Q: What surface of the target does the binder cover?

A: The target is a YbhB/YbcL family Raf kinase inhibitor-like protein from Accumulibacter sp. The 88-residue minibinder covers a largely hydrophobic patch of its strands, with neighbouring loops and a helix. All structures and outcomes here come from computation, not from an assay.

Q: The target sequence is: MADNAILPQRSAGNLKTNPNCLGDDVSPPVQWSNAPERTRSFVIFIDDQAGRIGLGVSHMVVHGIPTNVSSFAEGESSSAPQGDRFVAGKSTPALLGWFGPCPPRGNAPQHYVMTLIATTLEPGELAPGLTKAEVLKALEGGRALRAASHVFRHAH

The starting binder, our first reference, is: MVIDFDDWEDVDYEPYDVQIRIDGDYARLFIDDPDSDDFVNVFYRYDDDDDDDDLRLERVQAFAGSDDSRLTDEDIVEIFREVRRRLR

A model of the two together, with the target as the first chain:
């Protein structure tokens, strides 16, 4: 998916309690390259700052991605991992892995920012189930080496 | 989604670690304060008017781990102005 492209509906959220969730909650595919040599693991955040009337929504918190992993297939981060390719943290509704967008119908497309951070954290250093804030705290002290972002949009 | 870390350049602005990507009329900054848990993504869009001051702040996404951010809006604007000055 190109930068600033529209996210397909299948990747939109599927929470049964929210009538705006019109998708299948399938995580989008992602790949990256040319991380700094000192990298020990990666962190990914996906966020919509405008969500919840500007309070923001975390749609994915992932950490502990080892350096031999440089992509996720479609659906791979939709839930907790089957192995050691990543460790899932909690999105805003406390879901592990990807939580897809559920914007009200008729809204202009909102922007979702994926932040990929190359870190000096060892892949197993942090526990599963951490929030974005808890992962960010662990990056204090220069543990973030380099970051990059990708933006996508979504509307119903 | 495809990310290439080589599309991002380091910019010297102590004490922060700053990276920038310029992509057409769009500029992105990542700002990291290594002494805290503050991280900021900043997004700017150039205006078509040819003036060097037409760059507009489009979006700021600040992160904070556990404490109040030490990065203020004024700090972010100052960092961007310095980065832009260095890139001319």
């Amino acid at each position: 998916m190109a930068d600033n492209a529209i996210l397909p509906q299948r990747s939109a959220g599927n929470l049964k309690t929210n009538p705006n969730c019109l998708g299948d909650d399938v995580s989008p595919p992602v790949q990256w390259s040319n991380a700094p040599e000192r990298t020990r693991s990666f962190v990914i955040f996906i966020d919509d700052q405008a969500g919840r009337i500007g309070l923001g929504v975390s749609h994915m918190v992932v950490h502990g991605i080892p350096t031999n992993v440089s992509s996720f297939a479609e659906g791979e981060s939709s839930s907790a991992p089957q192995g050691d390719r990543f460790v899932a943290g909690k999105s805003t509704p406390a879901l592990l892995g990807w939580f897809g967008p559920c914007p009200p119908r008729g809204n202009a497309p909102q922007h979702y920012v994926m932040t990929l951070i190359a870190t000096t954290l060892e892949p197993g250093e942090l526990a599963p189930g951490l929030t974005k804030a808890e992962v960010l705290k662990a990056l204090e002290g220069g543990r973030a080496l380099r970051a990059a972002s990708h933006v996508f949009r979504h509307a119903h | 989604m495809v990310i290439d870390f080589d599309d991002w350049e380091d910019v010297d602005y102590e004490p922060y670690d700053v990276q920038i990507r310029i992509d057409g009329d769009y500029a992105r900054l990542f700002i990291d304060d290594p002494d805290s848990d503050d991280f900021v993504n900043v997004f700017y869009r150039y205006d078509d008017d040819d003036d060097d001051d037409d760059l507009r702040l489009e979006r700021v996404q600040a992160f904070a781990g556990s404490d109040d951010s030490r990065l203020t809006d004024e700090d972010i604007v100052e960092i961007f102005r310095e980065v832009r000055r260095r890139l001319r």

Could leucine in place of Met1 and valine in place of Phe5 give the binder a tighter hold? Met1 packs against target Val30, Met114 and Phe152, and Phe5 against Phe42, Leu116 and Ala118, among others.

A: No, the predicted hold is far looser, and no reliable pose emerges. Both replacements are hydrophobic, so shape or size may matter, but neither can be blamed alone.

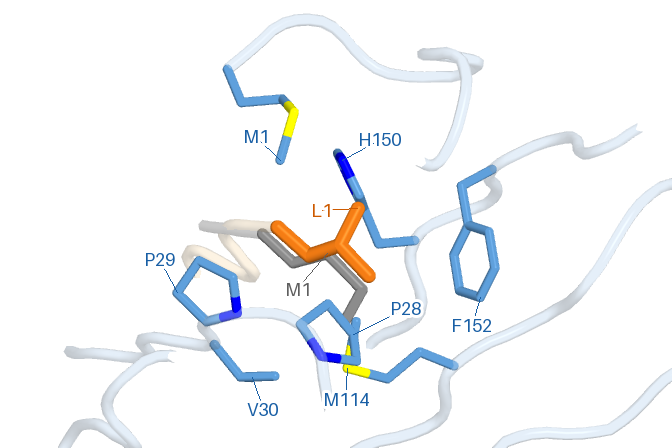
Leucine in place of Met1 near target Val30, Met114 and Phe152, with the old side chain gray, the new orange and target residues blue. The close-ups each come from a single predicted structure, whose polar contacts are dashed; the discussion ignores those that don't recur across predictions.

Q: True or false: arginine in place of Phe5 and valine in place of Asp35, a loop residue grazing target Glu140, would cost binding.

A: True, much of the predicted binding is lost, and the binder's placement is uncertain. Arginine would bring charge into a hydrophobic pocket beside target Arg146, a plausible cause.

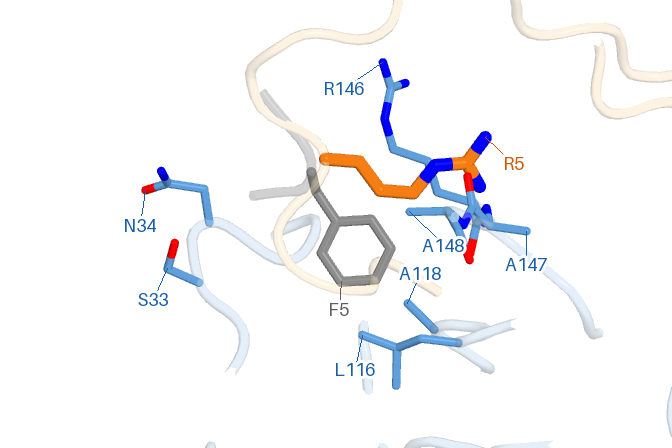
Arginine in place of Phe5, overlaid on the reference pose by target Leu116, Ala118 and Arg146.

Q: Does the variant with asparagine in place of Phe5 and tyrosine in place of Phe39 lose affinity? Phe39 rests on target Leu136, Leu139 and Ala144.

A: Yes, predicted affinity falls sharply, with no dependable pose. Both mutations add polarity at oily sites, and either could be responsible.

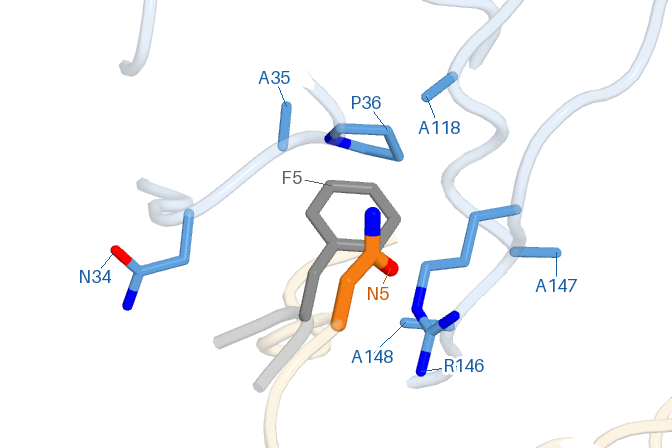
Asparagine in place of Phe5, overlaid on the reference pose by target Asn34, Ala35 and Ala118.

Q: In what direction, if any, would glutamine in place of Asp4 and tyrosine in place of Phe63 move binding? Asp4 hydrogen-bonds to target Asn34; Phe63 lies against Lys132 and Leu136 on the helix.

A: Downward, in the prediction. Gln4 loses the hydrogen bond, and Tyr63 only brushes the helix. The added hydroxyl may fit poorly there, though either loss could matter.

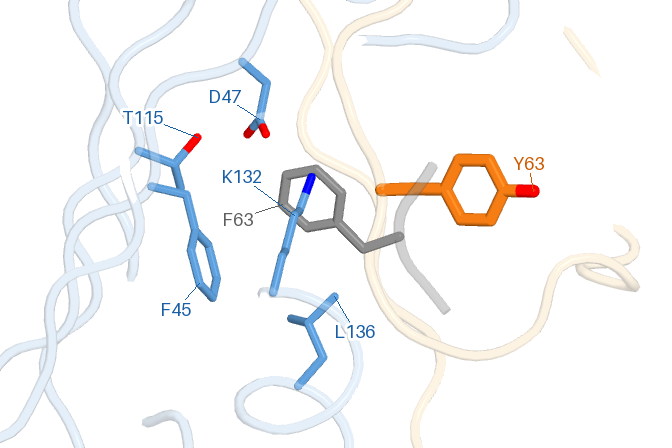
Tyrosine in place of Phe63, with target Phe45, Lys132 and Leu136.

Q: Do valine in place of Ile3 and threonine in place of Phe5 make the binder stick better? Ile3 pairs its backbone with target Gln31 and Ser33 and packs on Met114 and Leu116.

A: No, computed binding is much worse, and the pose is unreliable. Both side chains shrink, probably leaving hydrophobic space unfilled.

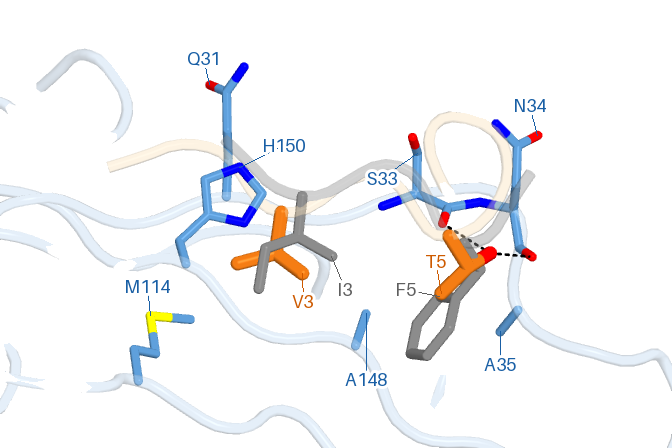
Valine in place of Ile3 and threonine in place of Phe5, with target Ser33, Met114 and Ala148.

Q: Are valine in place of Ser36 and leucine in place of Ala62 expected to increase affinity? The originals just graze target Glu140 and Gln49, respectively.

A: No, essentially no change is expected. Neither new side chain makes lasting contact, so the extra hydrophobic bulk apparently has nothing to pack against.

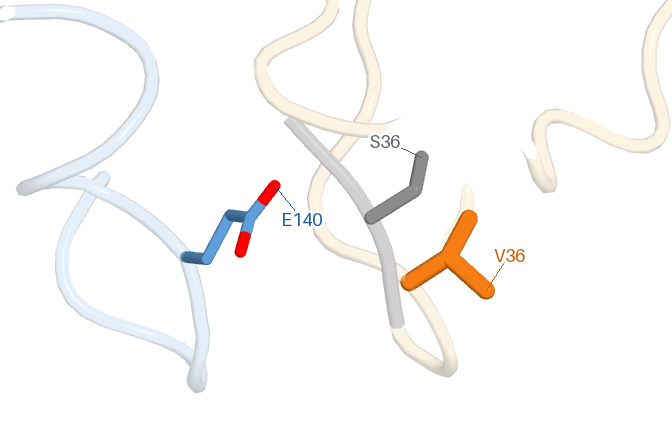
Valine in place of Ser36, with target Glu140.

Q: Could arginine in place of Met1 and lysine in place of Arg28 tighten the hold? Met1 occupies its hydrophobic patch, while Arg28 forms a salt bridge with target Asp3 and a hydrogen bond to the Ser149 backbone.

A: No, the modelled hold is far looser, without a trustworthy pose. Charge probably suits the Met1 site badly, and lysine may not reproduce arginine's bonding geometry.

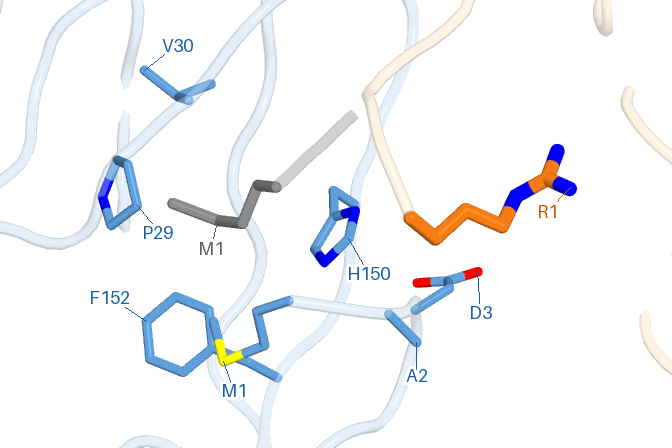
Arginine in place of Met1, overlaid on the reference pose by target Val30, His150 and Phe152.

Q: True or false: glutamate in place of the pocket residue Phe5 and histidine in place of Gln61, which touches target Gln49 and Val113, would cost binding.

A: True, binding is predicted to drop. His61 keeps both partners, whereas Glu5 has no stable contact. That points toward position 5, where a carboxylate would be costly to bury.

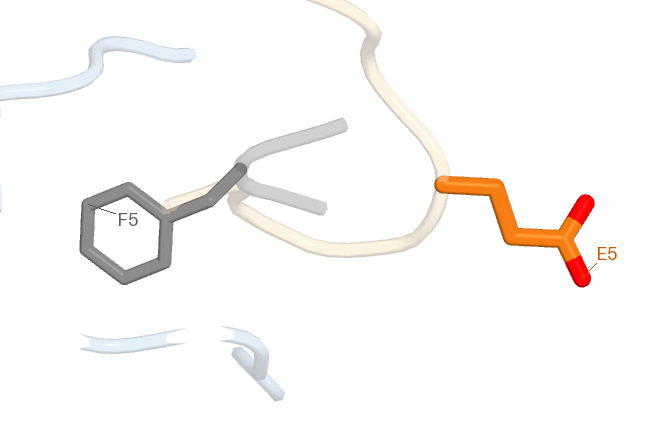
Glutamate in place of Phe5, with the old binder overlaid on the new pose and no target residue near enough to draw.

Q: Does the variant with lysine in place of Phe63 and leucine in place of Ala64 lose affinity? Phe63 leans on the target helix, where Ala64 skims Ala133 and Leu136.

A: Yes, computed affinity is lost. Lys63 leaves the helix for target Gln49, and Leu64 finds no steady partner. Losing the ring's packing is a likely contributor.

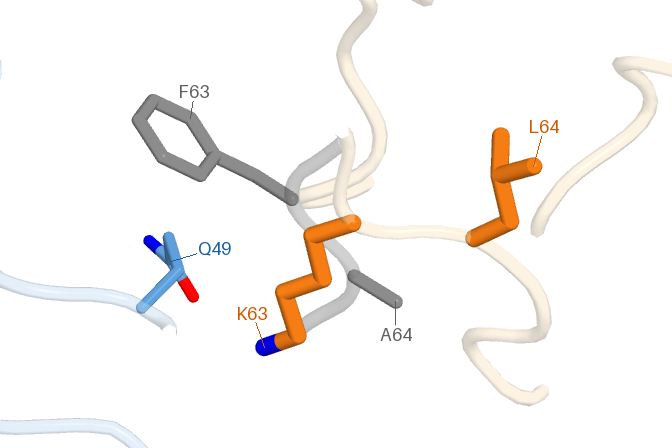
Lysine in place of Phe63 and leucine in place of Ala64, with target Gln49 and the old binder overlaid on the new pose.

Q: Which way, if any, would tyrosine in place of Phe5 alone move binding, given that ring's contacts with target Phe42, Leu116 and Ala118?

A: Neither way; predicted binding stays about level. Tyr5 keeps nearly all the packing and hydrogen-bonds to the backbone of target Leu116 and Ala118. Those bonds may just repay the cost of burying its hydroxyl. The starting design remains the reference.

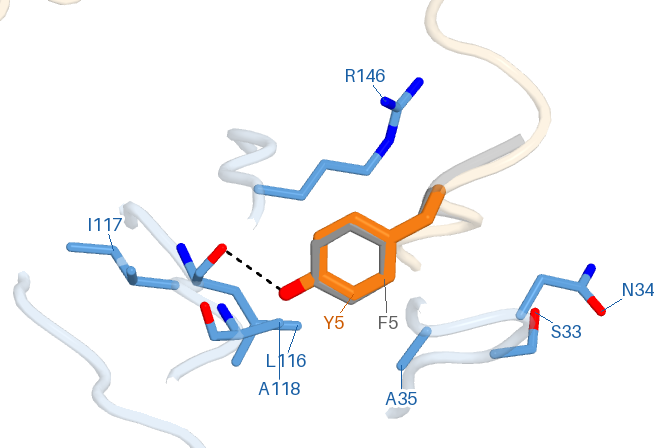
Tyrosine in place of Phe5, with target Leu116, Ala118 and Arg146.

Q: Does alanine in place of Leu57, a loop residue with no lasting target contact, make the binder stick better?

A: Yes, predicted binding improves greatly, and this variant becomes the reference. Ala57 makes no steady contact either. Elsewhere, binder Tyr26 gains hydrogen bonds to target Asn4 and His111, and Phe30 reaches Ala144, while Asn41, Arg59 and Val60 lose contacts. The smaller side chain may let the binder settle differently, an indirect effect.

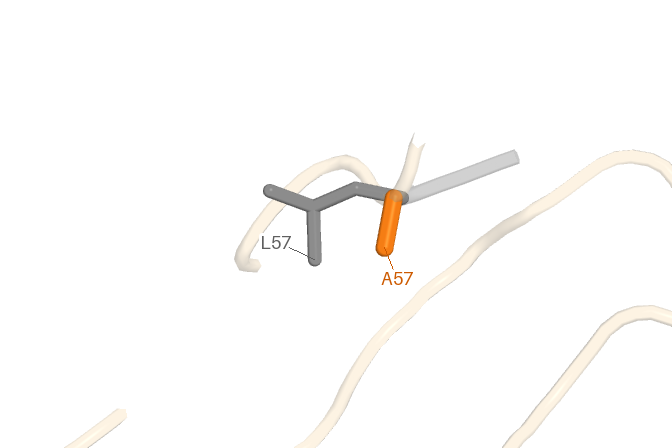
Alanine in place of Leu57, with no target residue near enough to draw.

Q: Is proline in place of Phe39, which now packs on target Leu139 and Ala144, expected to increase affinity?

A: No, a large decrease is expected, and the binder cannot be placed reliably. Proline removes the aromatic ring and a backbone NH, so both the packing and the binder's strand probably suffer.

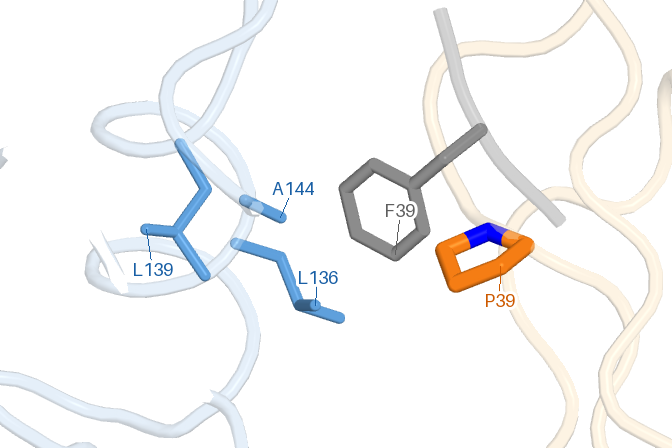
Proline in place of Phe39, with target Leu136, Leu139 and Ala144.

Q: Could glutamine in place of Tyr26 and methionine in place of Phe63 tighten the hold? Tyr26 bonds to target Asn4 and His111; Phe63 now nestles among Phe45, Thr115, Ile117, Lys132 and Leu136.

A: No, the predicted hold is far looser. Gln26 merely brushes Asn4, and Met63 makes no steady contact. Flexible chains seem poor substitutes for these rings, though their separate effects are unknown.

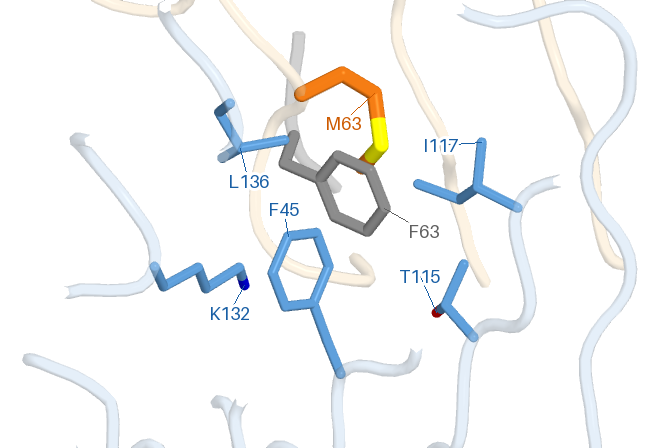
Methionine in place of Phe63, with target Phe45, Ile117 and Leu136.

Q: True or false: leucine in place of Arg28 and glutamate in place of Asp37 would cost binding. Arg28 holds target Asp3 and Ser149, and Asp37 now pairs its backbone with Gly141 and Gly142.

A: True, the computed loss is large. Leu28 touches Ser149 but cannot form the salt bridge or side-chain hydrogen bond. Glu37 still touches Gly141 but loses the backbone pairing. Either loss could contribute.

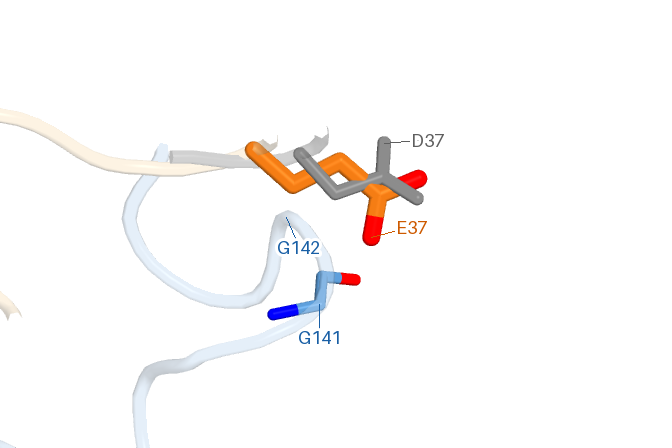
Glutamate in place of Asp37, with target Gly141 and Gly142.

Q: Does the variant with serine in place of Asp6 and lysine in place of Asp37 lose affinity? Asp6 hydrogen-bonds to target Asn34, and Asp37 lies along those two glycines.

A: No, it gains predicted affinity and becomes the reference. Ser6 touches Asn34 without the hydrogen bond, Lys37 keeps the backbone pairing, and binder Gln61 picks up target Gln49. The contacts hardly explain the gain. Less negative charge on this acidic binder may help, but neither mutation is isolated.

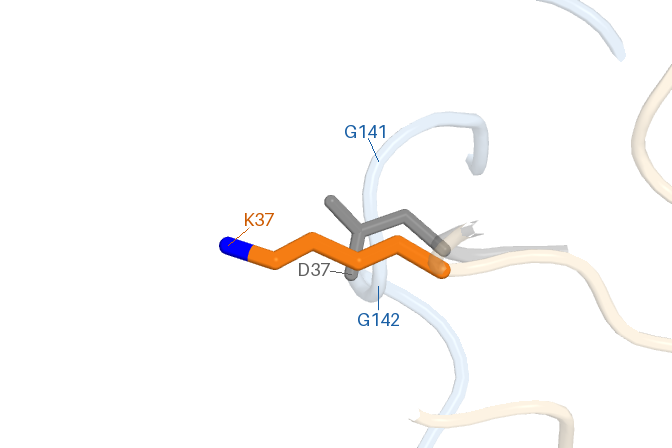
Lysine in place of Asp37, with target Gly141 and Gly142.

Q: In what direction, if any, would asparagine in place of Arg56 and glutamine in place of Val60 move binding? Arg56 has no stable target contact; Val60 packs on target His111.

A: Downward, by prediction. Asn56 stays unengaged, Gln60 only skims His111 and Gln49, and binder Gln61 loses Gln49. Weaker packing along this edge may be the cause, although round 11 shows that the neighbouring loop can matter indirectly.

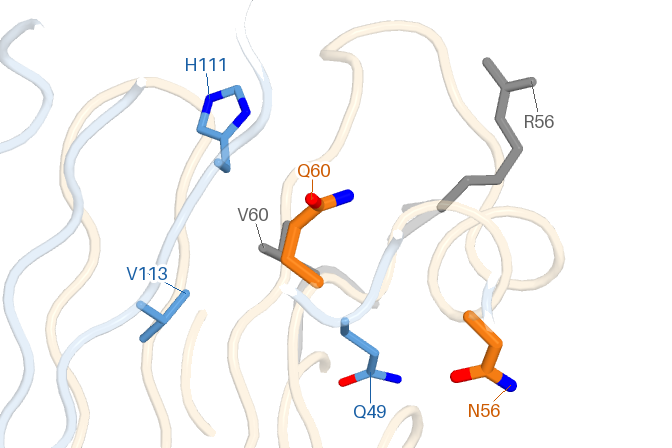
Asparagine in place of Arg56 and glutamine in place of Val60, with target Gln49, His111 and Val113.

Q: Which design comes out best?

A: The one from round 15, carrying Ser6, Lys37 and Ala57. It is predicted to bind far better than the start, with a confidently modelled interface.

Its sequence is: MVIDFSDWEDVDYEPYDVQIRIDGDYARLFIDDPDSKDFVNVFYRYDDDDDDDDLRAERVQAFAGSDDSRLTDEDIVEIFREVRRRLR

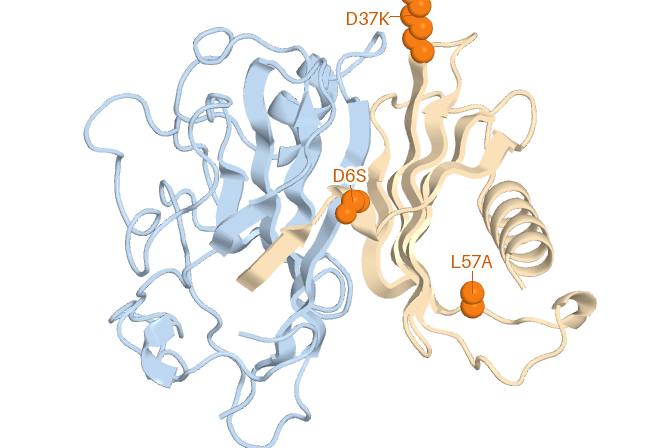
The final complex, with the target pale blue, the binder pale orange and side chains that differ from the start as orange spheres.

Q: What does this target want from a binder?

A: The predictions favor an opening strand paired with target Gln31 and Ser33, with Met1 and Ile3 covering hydrophobic surface and phenylalanine or tyrosine at position 5 filling the pocket by Leu116. They also favor Phe39 against target Leu139, Phe63 between the sheet and helix, and Val60 on His111. Tyr26 and Arg28 supply polar bonds around target Asn4 and Asp3, and position 37 pairs its backbone with Gly141 and Gly142. Alanine is preferred to leucine at 57, and Ser6 with Lys37 to the original aspartates.

They argue against small or charged residues at position 5, proline at 39, and replacing Met1, Arg28 or Phe63, while extra bulk at 36 and 62 brings no evident benefit. Most of these mutations come in pairs, so the single-mutation lessons, Tyr5, Pro39 and Ala57, are the firmest.